Side-chain substitutions in a minibinder against a fungal serine hydrolase

The target is a serine hydrolase domain-containing protein from Pleosporomycetidae: MRFLCLHGMGTGSKARIMMYGIAAIRHELGDDHTYEFVQGTQEWPMAPVSNANVPHYAYYDYSVGAFIDALDALEKYIKVEGPFDGVLGFSQGAGLAVMYLVRHAHLYPTAPLPFKCAIVISSIGVYDPFIWFSTGHSVELDHMPPGVRKIGIPVALIWGEKDGAESKREGEAMRNLFEDEGVWTFVHGGGHDVPGPNIKDSVKGSVRAIRRAVTQARLSSS

The starting design is an 85-residue helical minibinder: SIIRDALEDGEDDEEDAAFLKAFQNAFEYSARRKGKEDNPRYKEILELIKRFVASGGKDKEDRDELVEKLDRLLEDDDDDDDDDD

The two are predicted to dock like this:
Amino acid sequence: MRFLCLHGMGTGSKARIMMYGIAAIRHELGDDHTYEFVQGTQEWPMAPVSNANVPHYAYYDYSVGAFIDALDALEKYIKVEGPFDGVLGFSQGAGLAVMYLVRHAHLYPTAPLPFKCAIVISSIGVYDPFIWFSTGHSVELDHMPPGVRKIGIPVALIWGEKDGAESKREGEAMRNLFEDEGVWTFVHGGGHDVPGPNIKDSVKGSVRAIRRAVTQARLSSS
Amino acid sequence: SIIRDALEDGEDDEEDAAFLKAFQNAFEYSARRKGKEDNPRYKEILELIKRFVASGGKDKEDRDELVEKLDRLLEDDDDDDDDDD
Repeated sequence: MRFLCLHGMGTGSKARIMMYGIAAIRHELGDDHTYEFVQGTQEWPMAPVSNANVPHYAYYDYSVGAFIDALDALEKYIKVEGPFDGVLGFSQGAGLAVMYLVRHAHLYPTAPLPFKCAIVISSIGVYDPFIWFSTGHSVELDHMPPGVRKIGIPVALIWGEKDGAESKREGEAMRNLFEDEGVWTFVHGGGHDVPGPNIKDSVKGSVRAIRRAVTQARLSSS
Repeated sequence: SIIRDALEDGEDDEEDAAFLKAFQNAFEYSARRKGKEDNPRYKEILELIKRFVASGGKDKEDRDELVEKLDRLLEDDDDDDDDDD
């Protein structure tokens, strides 16, 4: 499978930890997959305008317009550089991937999703798009909006039991956004981390969930 | 093969059974979408899937036969997908 990989926004150690964790997962999955990171940076192109009052991690909390621009940029990237077989996201990159899928299901209810499966690691920033776009309030999405069908592609949902409250809430709630038969979960003993050798059984359990999602997707799409 | 590894026994029989059901449903969906429900090759593989699922995913010989035939089927279909727009 050809995966589009969306890493968490930020620089330095977080990007390096994702690259290491993805390398361990890639090693265990074998050579049948390719992984494409966004060209030019490890950051998504909607990196916040830096100033003394706004930390980088508050990207989706400050601007609906910046979030819409990120989704539009992602759609344009998929159209130009695709097709992709799957999407893999970590942290804010995972949240962006999920929000893209929710928006696509709303805008194009009869069209196939542009991915056959999703790998969602430690998701943050998954908000109700109708409340957020209409009111400017960021309310976490724990069920599909009224009239929006559940996401019909298989998903591996992976998070750490020691993660922050938002990531753990989104991990638990994310099951309700996807069709139940396609949801494969794994909770590792770490925090806000990409699964890796430093966290006991984290790679093994993550890869098991991923293999199930990938196999289900291959069977359904062939 | 990723299919072989996905069909390995886990620690939770209920979760394994849920996956085996999802696996069977995914193959049935693909066969229906392609109009292959009456195709002898697809019917043979579906019967192997049903037999494997009925064993609770425990029969190693059924798994090995299923994996071999299914990997070959998917490999042949990948060659045809290049012509499908």

The site lies mainly along the target's last helix. Arg208, Arg211 and Arg212 form a basic patch, followed by Thr215, Leu219 and the serines at 220 to 222, with Glu181 and Trp184 alongside. The binder meets this surface mostly with its first two helices. Residues numbered above 85 always belong to the target, and the rest are the binder's unless stated otherwise.

All structures here are computed, and each effect on binding reflects how a structure prediction model rates the interface, with nothing measured. Every candidate is compared with the working design, the best so far, which is initially the starting sequence.

Asp77→Leu, in the binder's acidic tail, leaves predicted affinity about the same. The aspartate only grazes Ser222, whereas leucine rests against it. A nonpolar contact with a small polar residue probably offers little, and Asp77 stays.

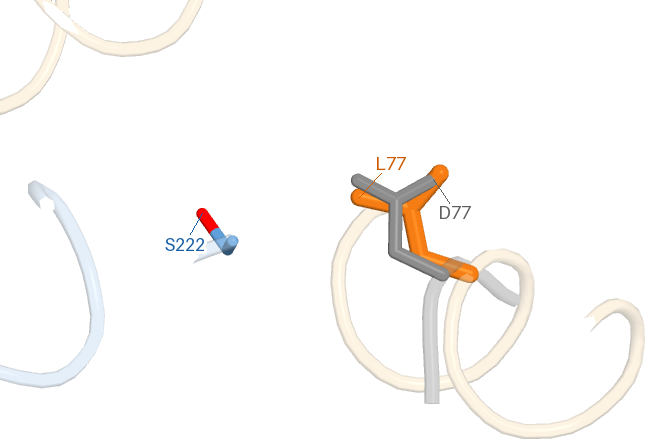
Asp77→Leu beside target Ser222, with the old side chain in gray, the new one in orange and the target in blue. Here and below, any dashes link polar atoms that lie close in one sampled model; the discussion ignores those that don't recur across predictions.

Asp5→Val, in helix 1, scores below the working design. Valine still lies against Arg211 but cannot form the aspartate's salt bridge. The helix also loses contacts from Ile2 to Val214, Ala6 to Arg211 and Glu8 to the Arg208 backbone, suggesting that the charge pair helps seat it. Asp5 is kept.

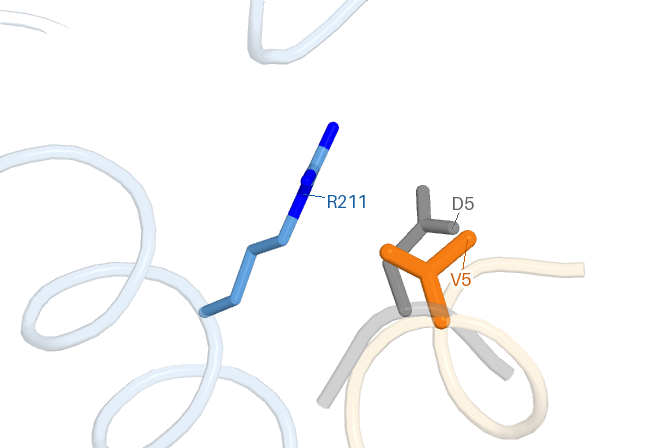
Asp5→Val beside target Arg211.

With Tyr29→Pro, in helix 2, predicted affinity falls sharply. Tyrosine lies against Ser220, while the proline variant cannot be placed on the target with confidence. Proline lacks the amide hydrogen a helix needs, so backbone distortion may matter more than the missing ring. The substitution is dropped.

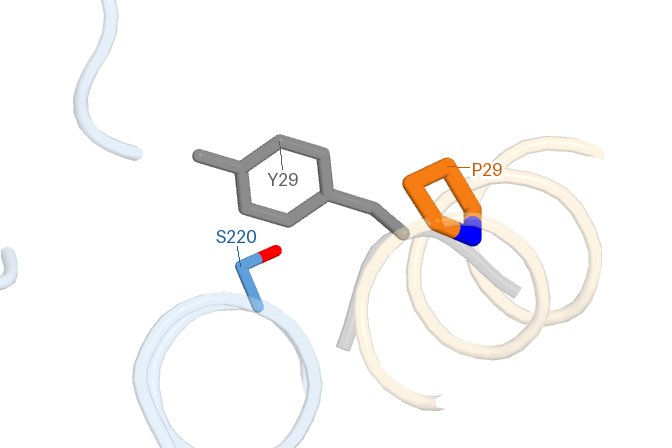
Tyr29→Pro near target Ser220.

Leu70→Ala, in helix 4, is expected to give a much weaker binder. Leucine reaches across to Leu219, and alanine makes no lasting contact with the target. Shortening the side chain probably uncovers part of this hydrophobic patch and may loosen the binder's own core. Leu70 remains.

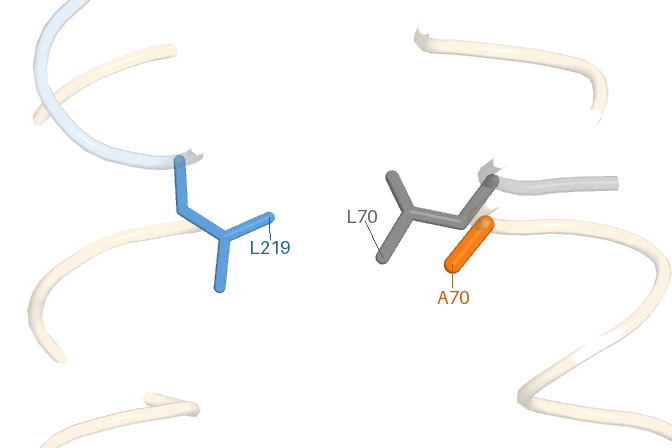
Leu70→Ala near target Leu219.

Arg33→Tyr, late in helix 2, scores far below the working design and is discarded. Arginine hydrogen-bonds to the backbone of Ser220 and Ser221, where the target's helix ends and carbonyls tend to be exposed. The stiffer, neutral tyrosine finds no steady partner, and Tyr29 leaves Ser220. Ile2 now touches the target's His33 and Ala6 touches Arg212, but these apparently fail to compensate.

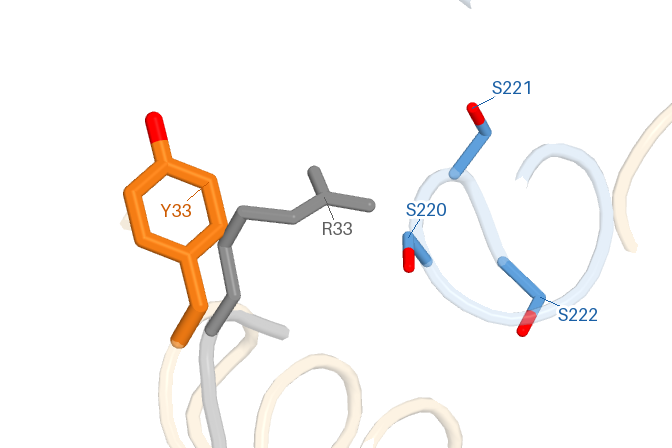
Arg33→Tyr with target Ser220, Ser221 and Ser222.

Asn25→Met, midway along helix 2, makes the design much less likely to bind, by the model. The asparagine amide sits against Glu181 and hydrogen-bonds to it. Methionine has no side-chain donor and hardly reaches the glutamate, which Ala22 also stops touching. This carboxylate seems to need a polar partner, and Asn25 stays.

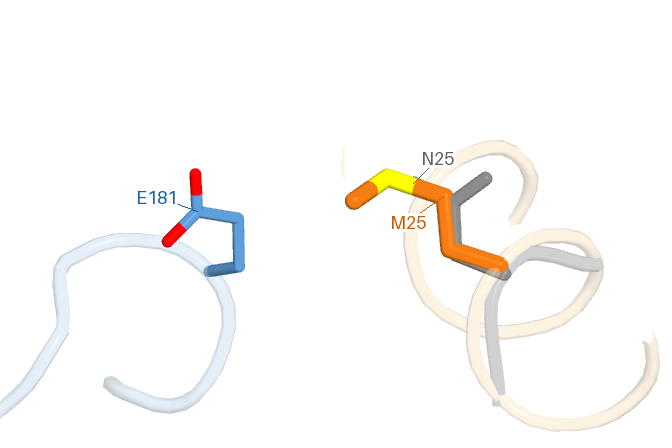
Asn25→Met near target Glu181.

For Ala18→Leu, earlier in helix 2, predicted affinity decreases. Alanine merely brushes Trp184, and leucine settles against it. That looks like a sensible hydrophobic pairing, so the contacts do not explain the loss. The leucine is not carried forward.

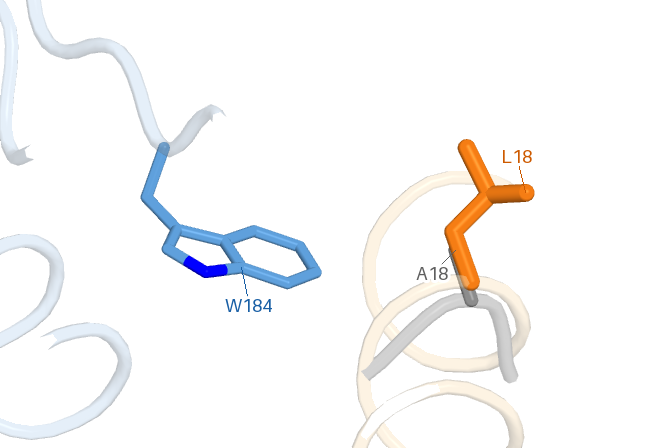
Ala18→Leu beside target Trp184.

Ser30→Ile, in helix 2, scores far below the working design. Serine fits against Ser220 and hydrogen-bonds to the backbone of Leu219 and Ser222, but with isoleucine the model finds no convincing arrangement of the complex. A branched, nonpolar side chain probably crowds this spot while leaving backbone groups unsatisfied. Ser30 is retained.

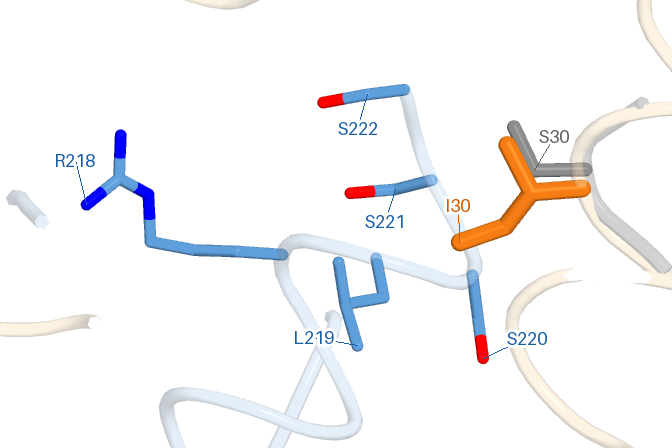
Ser30→Ile laid onto the earlier design's pose, with target Arg218, Leu219, Ser220, Ser221 and Ser222.

Phe27→Ile, also in helix 2, brings a steep fall in predicted affinity and is set aside. Phenylalanine has only glancing contact with Leu219, yet the variant has no reliable docked position. So slight a contact does not account for this; the ring may instead support the binder's fold.

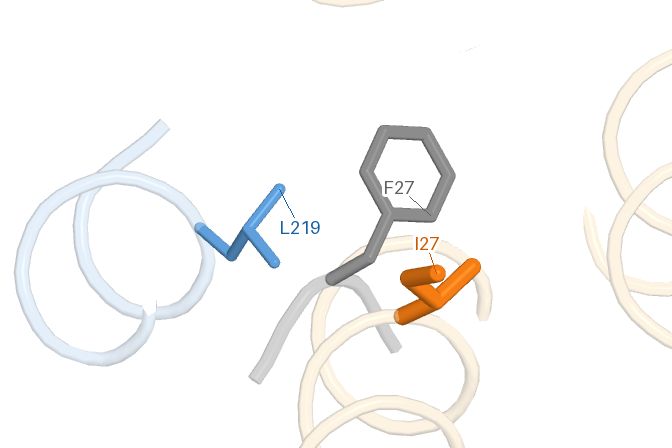
Phe27→Ile near target Leu219.

With Phe19→Leu, near the start of helix 2, the design is expected to be a far weaker binder. The ring nestles among Trp184, Arg212 and Thr215, and without it the binding mode becomes uncertain. Leucine is hydrophobic too, so the broad, flat aromatic surface is probably what suits this spot. Phe19 stays.

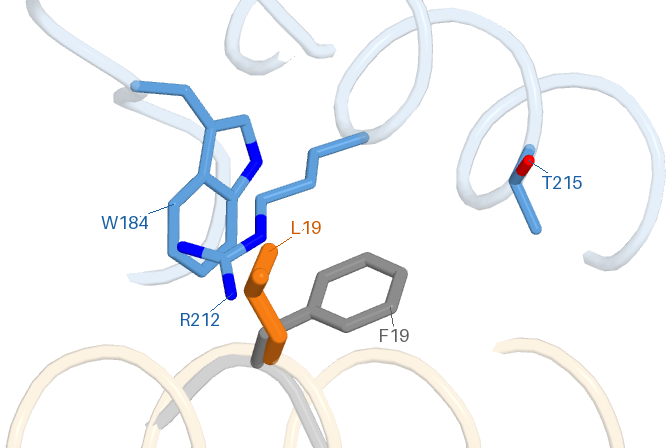
Phe19→Leu laid onto the earlier design's pose, with target Trp184, Arg212 and Thr215.

Asp5→Glu, in helix 1, scores level with the working design. Like aspartate, glutamate lies against Arg211 and forms a salt bridge with it. Taken with the valine result, this suggests that charge matters more here than exact length. With nothing gained, Asp5 is kept.

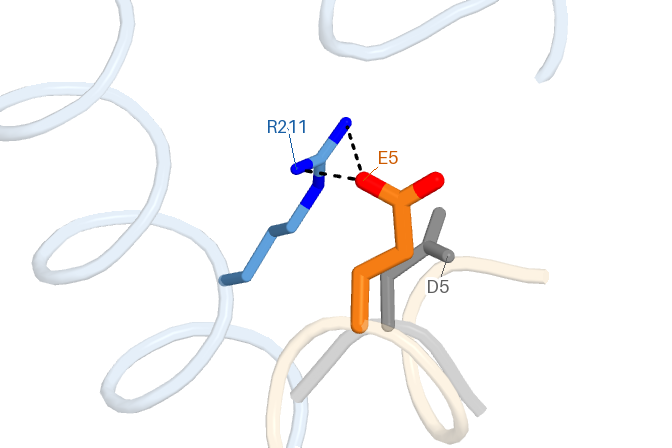
Asp5→Glu beside target Arg211.

Glu15→Gln, at the front of helix 2, barely moves predicted affinity. The salt bridge to Arg212 gives way to hydrogen bonds with the side chain and backbone of Thr185. Ala6 and Glu8 pick up contacts with Arg212, while Arg33 loses its bond to Ser221. The exchanges appear to balance, and Glu15 remains.

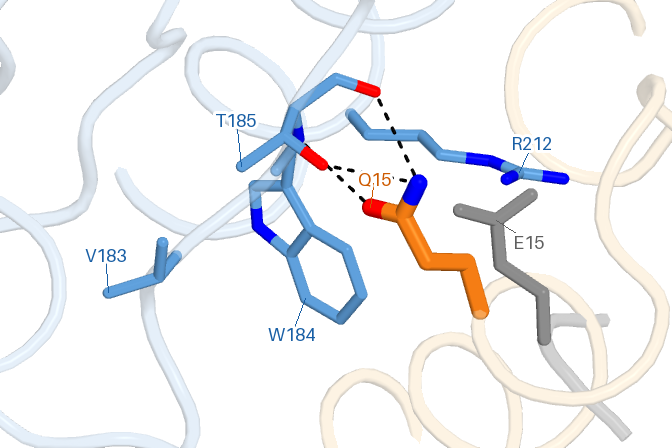
Glu15→Gln with target Val183, Trp184, Thr185 and Arg212.

Asp77→Arg, in the tail, is about as likely to bind as the working design, by the model. Arginine lies against Ser222, which aspartate only skims. Acidic, nonpolar and basic residues all fare alike here, so the position seems peripheral, and it is left unchanged.

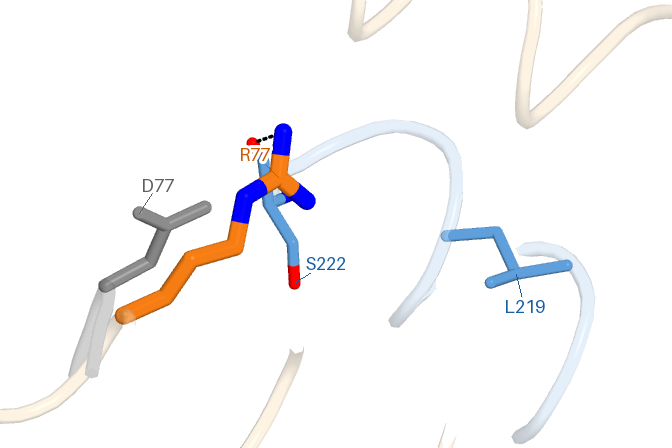
Asp77→Arg with target Leu219 and Ser222.

With Ala18→Lys, in helix 2, predicted affinity rises. Where alanine just brushes Trp184, lysine runs along Trp184 and Glu181 and hydrogen-bonds to the backbone of Asp180 and Val183. Leucine also touches the tryptophan but scores lower, so the gain probably comes from the amino group reaching carbonyls in an acidic neighborhood. The Glu15 salt bridge to Arg212 is lost, but this candidate becomes the working design.

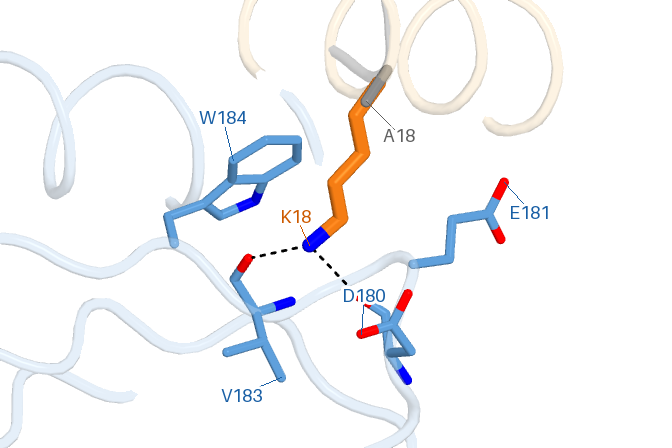
Ala18→Lys with target Asp180, Glu181, Val183 and Trp184.

Phe23→Tyr, in helix 2, scores far below the Lys18 working design. Either ring lies against Thr215 and Leu219. With tyrosine, Phe27 closes on Leu219, but Glu8 loses its bond to the Arg208 backbone and Tyr29 leaves Ser220. The added hydroxyl may fit poorly in this largely nonpolar spot and shift the binder, though the contacts do not establish that. Phe23 stays.

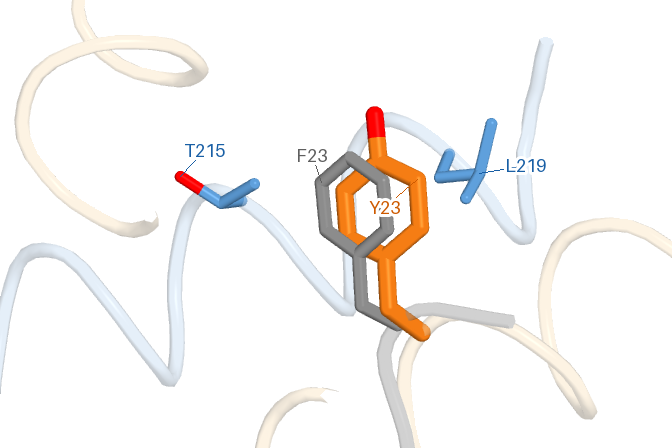
Phe23→Tyr with target Thr215 and Leu219.

Lys21→His, in helix 2, leaves predicted affinity essentially unchanged. Lysine is only marginally in touch with Glu181, and histidine holds no target contact, while Ile2 gains one with the target's His33. Position 21 appears to contribute little, and the substitution is not adopted.

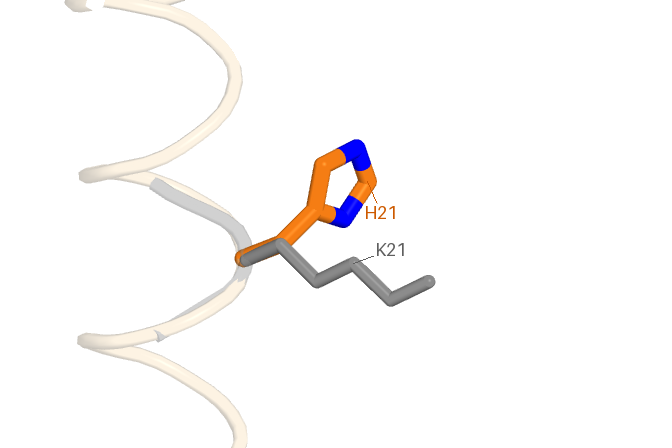
Lys21→His, with no target residue close enough to be drawn.

Tyr42→Arg, in helix 3, is expected to give a stronger binder. Tyrosine has no consistent target contact, whereas arginine hydrogen-bonds to the Ser222 backbone. Elsewhere, Asp9 settles against Arg208 and forms a salt bridge with Arg211, and Glu15 regains Arg212. Backbone hydrogen bonds are lost from Glu8 to Arg208, Ser30 to Leu219 and Arg33 to Ser221. The gain may reflect this wider adjustment as well as the new bond, and the candidate becomes the working design.

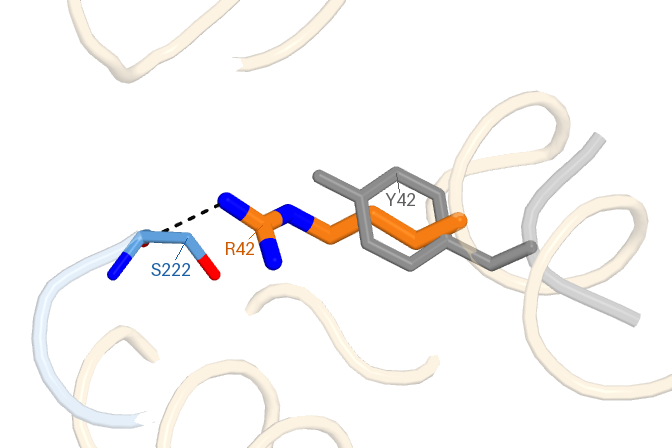
Tyr42→Arg beside target Ser222.

The best design overall carries Ala18→Lys and Tyr42→Arg, scores above the starting design and has a confidently predicted interface: SIIRDALEDGEDDEEDAKFLKAFQNAFEYSARRKGKEDNPRRKEILELIKRFVASGGKDKEDRDELVEKLDRLLEDDDDDDDDDD

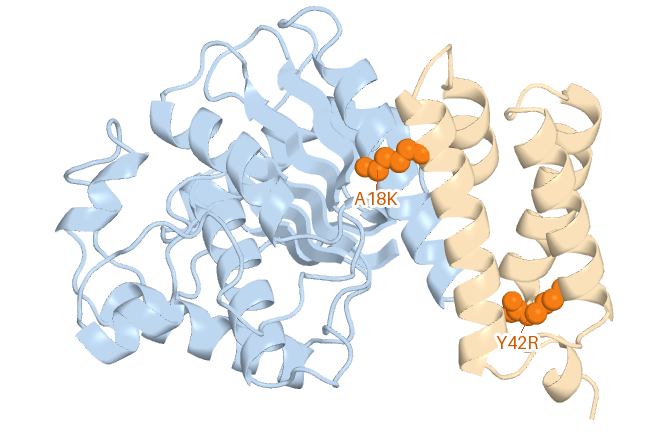
The final complex, with the target in pale blue, the binder in pale orange and the side chains that differ from the start as orange spheres.

For this target, the predictions favor a hydrophobic center with well-matched polar edges. In the center, keep Phe19 among Trp184, Arg212 and Thr215, Phe23 over Thr215 and Leu219, and Leu70 against Leu219, with Phe27 probably supporting them. Even leucine at 19, tyrosine at 23 or isoleucine at 27 causes a large predicted loss, as does alanine at 70.

Opposite the target's arginine patch, the model favors an acid at position 5, either aspartate or glutamate. Asp9 and Asp16 also form salt bridges there, though neither is varied. On the Asp180 and Glu181 side, it favors hydrogen-bond donors, Lys18 and Asn25, over the nonpolar replacements tried.

Around the target's terminal serines, it favors a small polar residue at 30 and long basic donors at 33 and 42, alongside the untested Lys34. If the natural protein continues past Ser222, these contacts could differ. Positions 15, 21 and 77 tolerate the substitutions tried, with no predicted gain. Avoid proline within helix 2, branched bulk at 30, and trading a salt bridge or hydrogen bond for hydrophobic contact alone.